Target: linear gramicidin dehydrogenase LgrE from Pseudoalteromonas.

Target sequence: MMPVDLYCFHHAGGSSLFFREWAKHLPAHWQLHGIDLPGRGTKAGMQSLRDWDEALSHLSSSTQLQPRSERLCVFFGHSLGGMVAYKLADHLAKHALTTPDLLCLSGCRAPSIPSATQYSKLTDSDLLTTLYHLDMLPKHRLTKDVEAVVAAMFKDDFMLAEQPVSTDITLTMPVELILATQDHLVKPESHQAWSEYCENYFQYHHVDGGHMYLQQRPTLACEVIVAAVARHLARLQQTKYQKANWQKPLC

Starting nanobody, numbered sequentially from its first residue: QVQLVETGGGLVQAGGSLRLSCAASGNELEIILMGWYRQAPGKQRELVAAISSSGSTKYADSVQGRFTISRDNAKNAVYLQMNSLTPEDTAVYFCNAYASSRYSFSDLGQYWGQGTQVTVSS

Here is the predicted structure of the unmutated complex.
């Protein structure tokens, strides 16, 4: 069995704790690595970041992927985490560092598609109103002190998520997309642009549900990732098989 | 369920120092904010200090510069270092946490410790 290191990147307002229960839904020979952006989870003592260059530099040095054989490295990201995953993969490649073997991107707009939202531009009051309306905060009113902390956390994450992406993203590893059919934040047609950024392999998978489908159905999310890895392994075996057959003599 | 356990209260002379500690127990929680409130006899409970999961801090004006809040994420613990204490700091100090059990803010709940007495003698 092929060992897999699965690196999981969280959505806006999330942390690595979102993935804590996922290990029990994954094969036993896989290792799950939930990755925090600065300012949450295991990095709660660090200043949160609003700048992609700083964020990618930090993640590159703190993740420190090593060259390996006999193991796969897979990045999974959802929403903002999808942007982190593919931007980090591109960053690693451009710095001649070890890259993941496979990207699984969920609820993630293509690089050329502008953000559907500008929540980062709202006042704190309007942002909080929006978060309550979207059921991203509890039904009961939070105190003003808690609201201020929550607004700052979400604003920093939306500052990253809503920035235009630079024009030179190139993904050389296979990419598997997960598209939720009821996702109003990332429309399916915006993901059609992904083929322009994926050089080798690219495939869509549809799931029923909204933007946060994986919160209600973590087993489904894990099954989709396991299937994506299985397809990748099958492609690798097919390539080895075809390479071995190329030794046939030329006429 | 989040349970908050407070330690470190007691009696101290004016000008002295105390360190309060609070640990949150309860696995599978995202704790986004921890802090300290205090309630003096006959007064309303008031915020003393809070610290977010990102390390952002807030202090009441009356304690700014004298108190320092800090957080140990590995232990899910928060600390309040209280320096230059005065009799006006005498109160029951309550640990407070906002946490979610669903890995989102939609079920964010508020939890309180039992309180620890701080008494500053003149």

Structures and effects alike were computed, the effects from interface scores, and nothing here was measured by experiment.

## Mutant 1: F105Q

The substitution F105Q was predicted to be strongly deleterious, scoring far below the baseline, which was kept. In the starting design, Phe105, in CDR3, lay against the target's Gly13, Leu137, Val150, Met153 and Phe154, a largely hydrophobic pocket. Gln105 had no dependable modelled placement, so no contacts can be assigned to it. The likely reason is polarity: an uncharged but polar amide is a poor replacement for an aromatic ring among oily side chains.

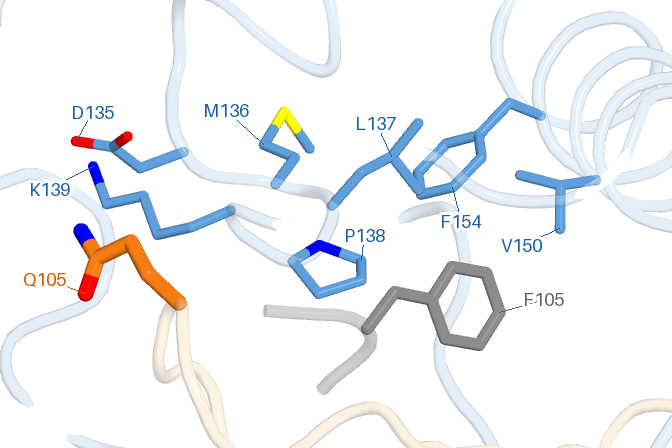
F105Q, with the binder's old side chain in gray, the new one in orange and target residues Asp135, Leu137, Val150 and Phe154 among those in blue. Each close-up shows one of several predicted models, with close polar atoms joined by dashes; the discussion ignores those that don't recur across predictions.

## Mutant 2: E28Q, L33H, S54N, S106F

This mutant combined E28Q and L33H in CDR1, S54N in CDR2 and S106F in CDR3. Together they were predicted to be neutral, and the baseline was unchanged. Glu28 had lain against target Arg20, with the like charge of Glu21 nearby; Gln28 kept the Arg20 contact and added hydrogen bonds to it. Leu33 had packed on Val146 and Val149, while His33 touched Asp145 and Val146. Asn54 lost Ser54's backbone hydrogen bond to Gly39. Phe106 settled on Gln215, where Ser106 had made only loose contact. Gains and losses may have offset each other, but the individual effects cannot be separated.

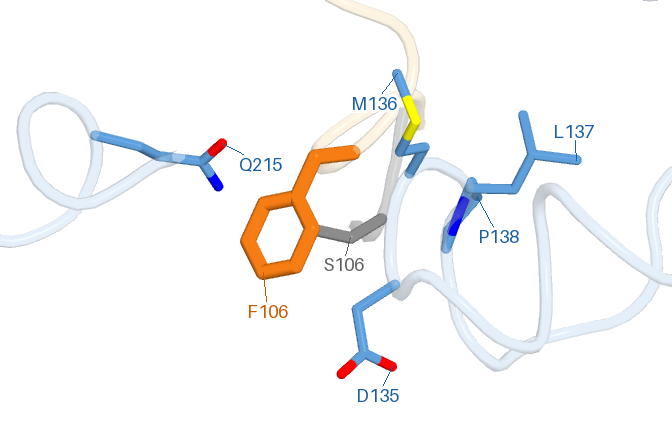
S106F in the binder's CDR3, shown with target residues Asp135, Met136, Leu137, Pro138 and Gln215.

## Mutant 3: Y103G

Y103G was predicted to be highly advantageous: the mutant scored far above the starting design and became the new baseline. Tyr103, in CDR3, had rested its ring on target Leu17 and Phe18. Gly103 gave up that packing and instead formed a backbone-to-backbone hydrogen bond with Ser15. Nearby, Phe105 gained a similar bond to Gly13 and Ser106 one to Met136, while Glu30 came against Gly41. Removing a bulky side chain probably let the loop lie closer to the target's backbone.

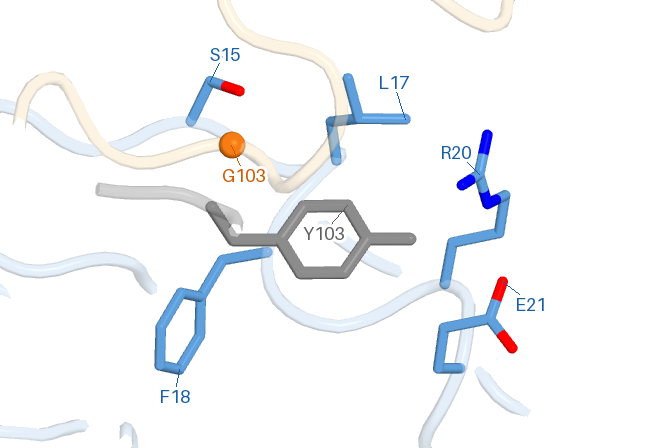
Y103G in the binder's CDR3, beside target residues Ser15, Leu17, Phe18, Arg20 and Glu21.

## Mutant 4: L29Y, F105M

L29Y in CDR1 was paired with F105M in CDR3. Predicted affinity was about level with the baseline, which stayed in place. Residue 29 brushed target Leu17 weakly both before and after, so the larger ring found little to hold. Met105 still packed on Met153 and Phe154 but lost Phe105's contacts with Gly13 and Val150, along with the backbone bond to Gly13. Methionine is long and hydrophobic, which may explain why this pocket accepted it here.

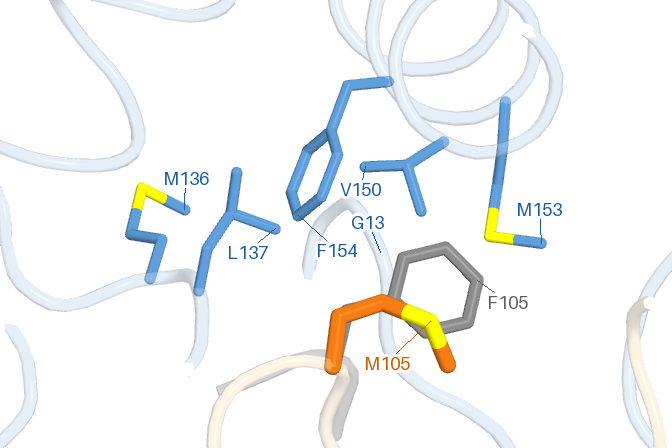
F105M in the binder's CDR3, with target residues Gly13, Met136, Leu137, Val150, Met153 and Phe154.

## Mutant 5: I32L, Y98V

The substitutions I32L, in CDR1, and Y98V, in CDR3, were tolerated together, with no clear change in score, and neither was carried forward. Leu32 packed on target Val149 and Met153 just as Ile32 had. Val98 likewise stayed on Val146, the residue Tyr98 had touched. Both exchanges kept a hydrophobic surface facing hydrophobic neighbors, a plausible reason for the flat result.

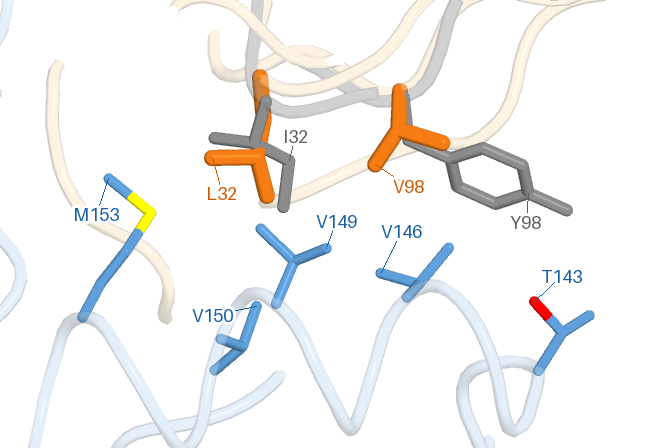
I32L and Y98V in the binder, near target residues Thr143, Val146, Val149, Val150 and Met153.

## Mutant 6: G103H

G103H was predicted to be severely damaging. It scored far below the baseline, so Gly103 was retained. His103 actually made more of its own contacts than glycine: its side chain hydrogen-bonded to Ser15 and to the backbone of Gly13 and Gly14, and it packed on Gly14, Ser15 and Leu17. However, Gly103's backbone bond to Ser15 disappeared, and neighboring Phe105 lost its backbone bond to and packing on Gly13. As with Tyr103, the likely problem was bulk where the loop runs close to the target.

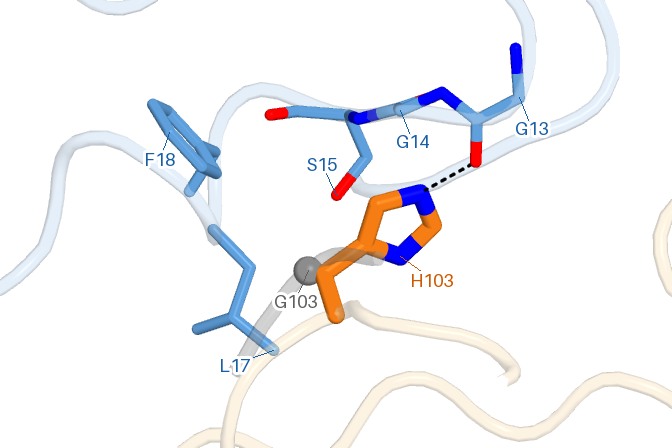
G103H in the binder's CDR3, facing target residues Gly13, Gly14, Ser15, Leu17 and Phe18.

## Mutant 7: S106Y

S106Y was predicted to be neutral, and the baseline did not change. Ser106 had bonded through its backbone to target Met136, packed on that residue and hydrogen-bonded to Gln215. Tyr106 kept the backbone bond and packed on Asp135 and Gln215, but lost the packing on Met136 and the hydrogen bond to Gln215. The larger ring's added surface may simply have compensated for the lost polar contact.

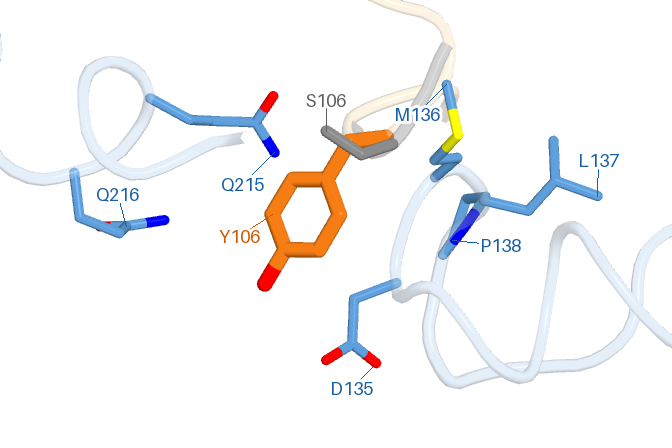
S106Y in the binder's CDR3, with target residues Asp135, Met136, Leu137, Pro138, Gln215 and Gln216.

## Mutant 8: E28G, S56K, R102S, S106I

Four substitutions were made at once: E28G in CDR1, S56K in CDR2, and R102S and S106I in CDR3. Predicted affinity was higher than the baseline's, and the mutant replaced it. Glu28 had only grazed the target, whereas Gly28 formed a backbone hydrogen bond to Arg20. Lys56 made no steady contact in this model, and residue 102 stayed at the margin near Leu17 and Phe18. Ile106 lay on Met136 and Gln215, giving up Ser106's hydrogen bonds. Its hydrophobic side chain may have suited Met136, but the gain belongs to the group and cannot be assigned to one member.

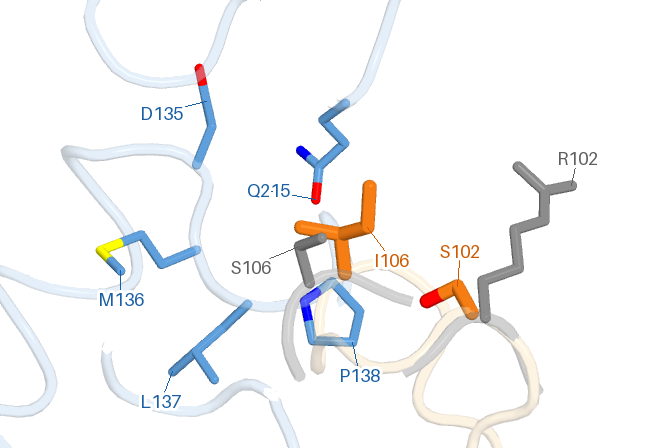
S106I and R102S in the binder's CDR3, with target residues Asp135, Met136, Leu137, Pro138 and Gln215.

## Mutant 9: L33I, Y98M

L33I in CDR1 and Y98M in CDR3 were predicted to be beneficial together; the mutant scored above the baseline and took its place. Leu33 had packed on target Asp145 and Val146, while Ile33 moved to Val149. Met98 remained on Val146, as Tyr98 had been. Elsewhere, Glu30 gained a salt bridge with Arg40 and packing on Gly41, whereas Lys58 lost its salt bridge with Asp145. The new charge pairing at Glu30 may have helped, though it arose indirectly, and this mutant could not separate the two substitutions.

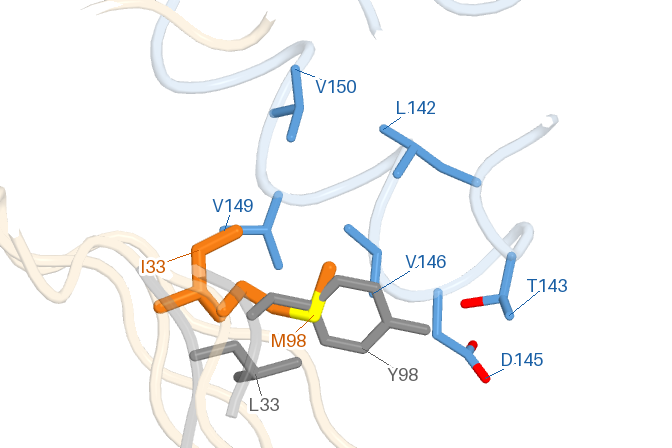
L33I and Y98M in the binder, among target residues Leu142, Thr143, Asp145, Val146, Val149 and Val150.

## Mutant 10: E30Y

E30Y was predicted to be highly deleterious, falling far below the baseline, which therefore kept Glu30. This CDR1 glutamate had hydrogen-bonded to target Ser15 and to the backbone of Gly41, formed a salt bridge with Arg40 and packed on Gly41. Tyr30 had only packing on Leu17 in their place. The simplest inference concerns charge: tyrosine is neutral and cannot pair with Arg40 as glutamate did.

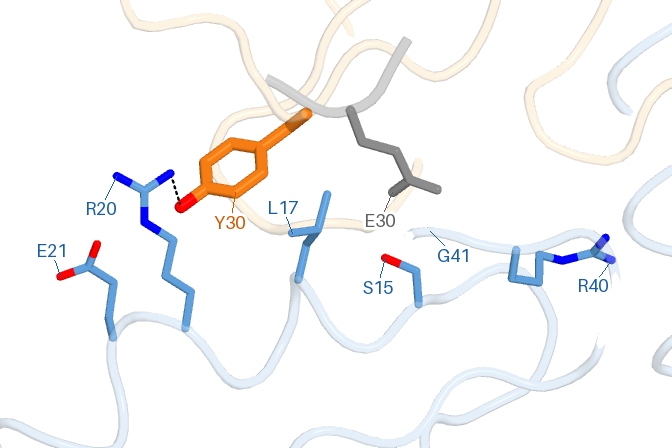
E30Y in the binder's CDR1, with target residues Ser15, Leu17, Arg20, Glu21, Arg40 and Gly41.

## Mutant 11: I32V, S52Y

I32V in CDR1 came together with S52Y in CDR2. The pair scored far below the baseline, and neither substitution was kept. Val32 still packed on target Met153. Tyr52 also reached Met153 and added Val149, so direct contact at these positions was not lost. Glu30, however, lost its salt bridge with Arg40, and Phe105 came away from Gly13. Replacing a small serine with a large tyrosine may have disturbed the surrounding fit, although the pair leaves the blame unresolved.

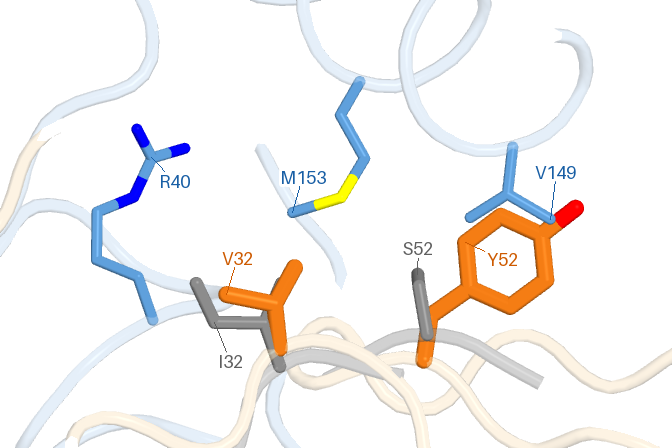
S52Y and I32V in the binder, shown with target residues Arg40, Val149 and Met153.

## Mutant 12: I33F, S53N, F105L, L108V

The substitutions were I33F in CDR1, S53N in CDR2, and F105L and L108V in CDR3. The combination was predicted to be strongly damaging, leaving the baseline as it was. Phe33 packed on target Val146 as well as Val149. Asn53 lost Ser53's side-chain bond to the backbone of Gly39. Leu105 kept Gly13, Met153 and Phe154 but no longer packed on Arg40, Leu137 or Val150, and Val108 shifted from Leu142 to Pro138. The smaller Leu105 probably filled its pocket less completely, but it was not tested alone.

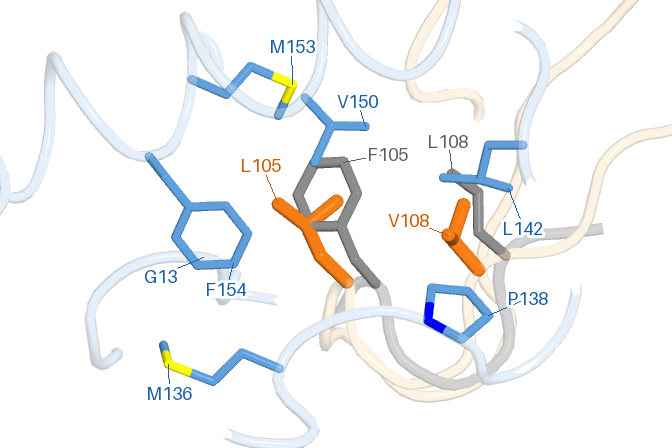
F105L and L108V in the binder's CDR3, with target residues Gly13, Met136, Pro138, Leu142, Val150, Met153 and Phe154.

## Mutant 13: E30Y, K56I, S101M, L108M

E30Y returned alongside K56I in CDR2 and S101M and L108M in CDR3. Predicted affinity was lower than the baseline's, and none of the four was adopted. Tyr30 packed on target Ser15, Arg40 and Gly41 but lacked glutamate's salt bridge and hydrogen bonds. Lys56 had by now paired with Asp156, despite the like charge of Arg50 nearby; Ile56 packed on Ala152 and Met153 instead. Met101 preserved the backbone bond to Arg20, and Met108 stayed on Leu142. Lost charge pairing at residues 30 and 56 is a reasonable explanation, but not an isolated one.

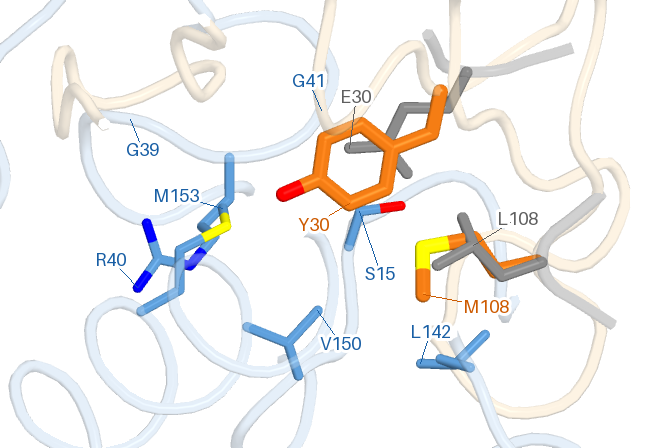
E30Y and L108M in the binder, near target residues Ser15, Gly39, Arg40, Gly41, Leu142, Val150 and Met153.

## Mutant 14: M98Y

M98Y, which restored the original CDR3 tyrosine, was predicted to be neutral; the baseline kept Met98. Both side chains packed on target Val146. Either one offers hydrophobic surface to the valine, which probably accounts for the similar scores.

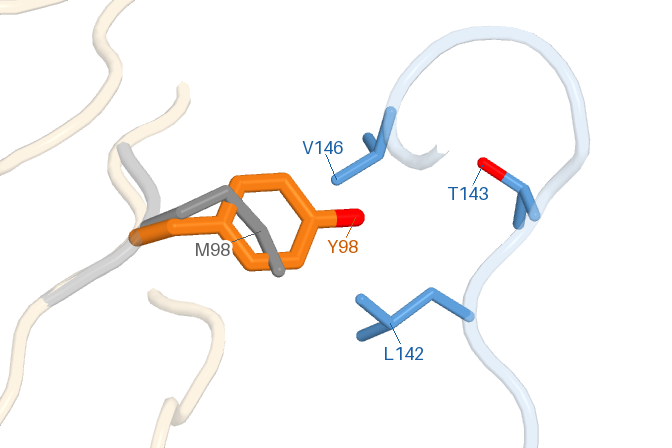
M98Y in the binder's CDR3, with target residues Leu142, Thr143 and Val146.

## Mutant 15: S104T

S104T was tolerated without a clear gain or loss, so Ser104 stayed. In the baseline this CDR3 serine had only loose contact with target His11, Gly13, Arg40 and Gln215. Thr104 packed on Phe18. Its extra methyl group is small, and the added contact was perhaps too slight to matter.

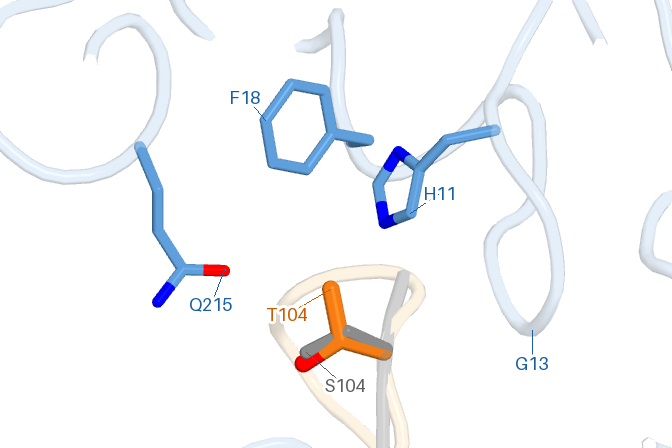
S104T in the binder's CDR3, with target residues His11, Gly13, Phe18 and Gln215.

## Mutant 16: E30D, S54P, S102Y, F105M

This mutant joined E30D in CDR1, S54P in CDR2, and S102Y and F105M in CDR3. It scored far below the baseline, which was retained. Asp30 kept hydrogen bonds to target Ser15 and the backbone of Gly41 but lost the salt bridge with Arg40. Pro54 lost the backbone bond to Gly39, though it packed on Gly39 and Met153. Tyr102 still made only marginal contact, and Met105 gave up Arg40, Leu137 and Val150. Aspartate's shorter side chain may have left its charge too far from Arg40; the other substitutions could also have contributed.

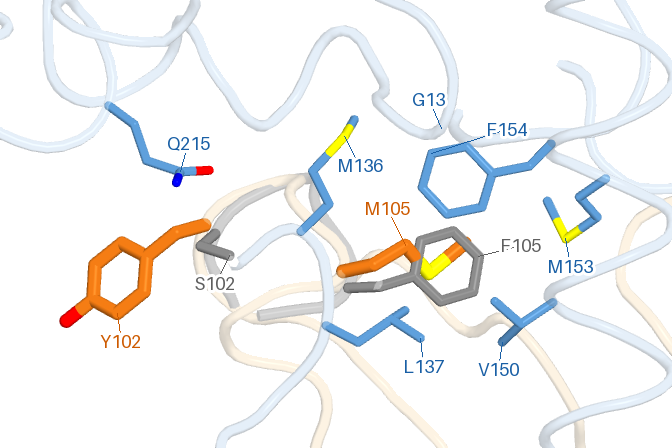
F105M and S102Y in the binder's CDR3, with target residues Gly13, Met136, Leu137, Val150, Met153, Phe154 and Gln215.

## Mutant 17: S104N

S104N was predicted to be neutral, and Ser104 was again kept. Asn104 hydrogen-bonded to target His11 and Gln215 and packed on Phe18, contacts the serine had not firmly made. Ile106, meanwhile, lost its packing on Gln215. The new polar bonds may have been offset by the cost of taking polar groups out of water.

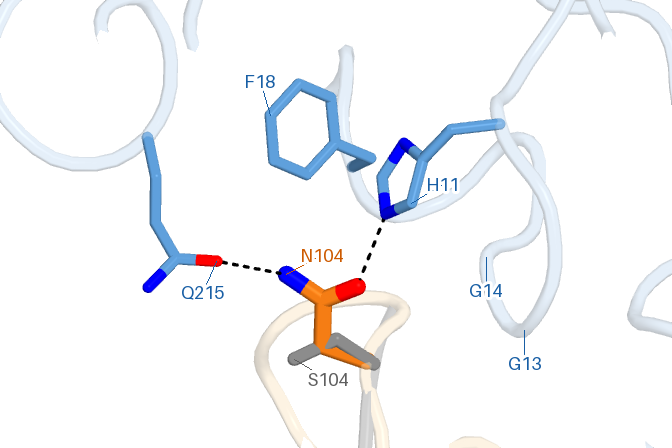
S104N in the binder's CDR3, with target residues His11, Gly13, Gly14, Phe18 and Gln215.

## The best design

The best design was mutant 9, which carried Y103G, E28G, S56K, R102S, S106I, L33I and Y98M. Its predicted affinity was far higher than that of the starting nanobody.

Best nanobody sequence: QVQLVETGGGLVQAGGSLRLSCAASGNGLEIIIMGWYRQAPGKQRELVAAISSSGKTKYADSVQGRFTISRDNAKNAVYLQMNSLTPEDTAVYFCNAMASSSGSFIDLGQYWGQGTQVTVSS

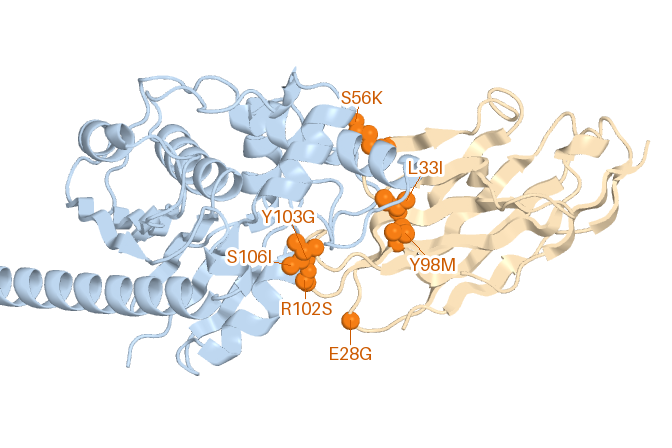
The whole complex, with the target in pale blue, the binder in pale orange and the side chains that differ from the start as orange spheres.

## What this target favors

The predictions favor a large hydrophobic side chain at binder residue 105, filling the pocket formed by target Gly13, Leu137, Val150, Met153 and Phe154. Phenylalanine was the best supported choice and glutamine was strongly disfavored. Methionine was tolerated in one pair but appeared in a much poorer group later; leucine was tried only in a poor group.

At residue 103 they favor glycine, whose backbone can meet Ser15. Tyrosine and histidine both scored far worse there, so bulk is best avoided even when it brings extra contacts.

At residue 30 they favor glutamate, which can pair with Arg40 and hydrogen-bond to Ser15 and Gly41. Tyrosine alone was strongly disfavored, and aspartate did poorly in a group.

Around Val146 and Val149, residues 33 and 98 carry mainly hydrophobic contacts. Isoleucine at 33 came with a gain, but alongside Met98; residue 98 itself accepted tyrosine or methionine about equally. Residue 104 was similarly permissive.

Support is weaker for Gly28, Lys56 and Ile106, which arrived together, although Lys56 later paired with Asp156. A large residue at 52 and a proline at 54 deserve caution, since both appeared only in poor combinations. Overall, the predictions favor a filled hydrophobic pocket, a close CDR3 backbone and a well-placed negative charge near Arg40, over simply adding contacts.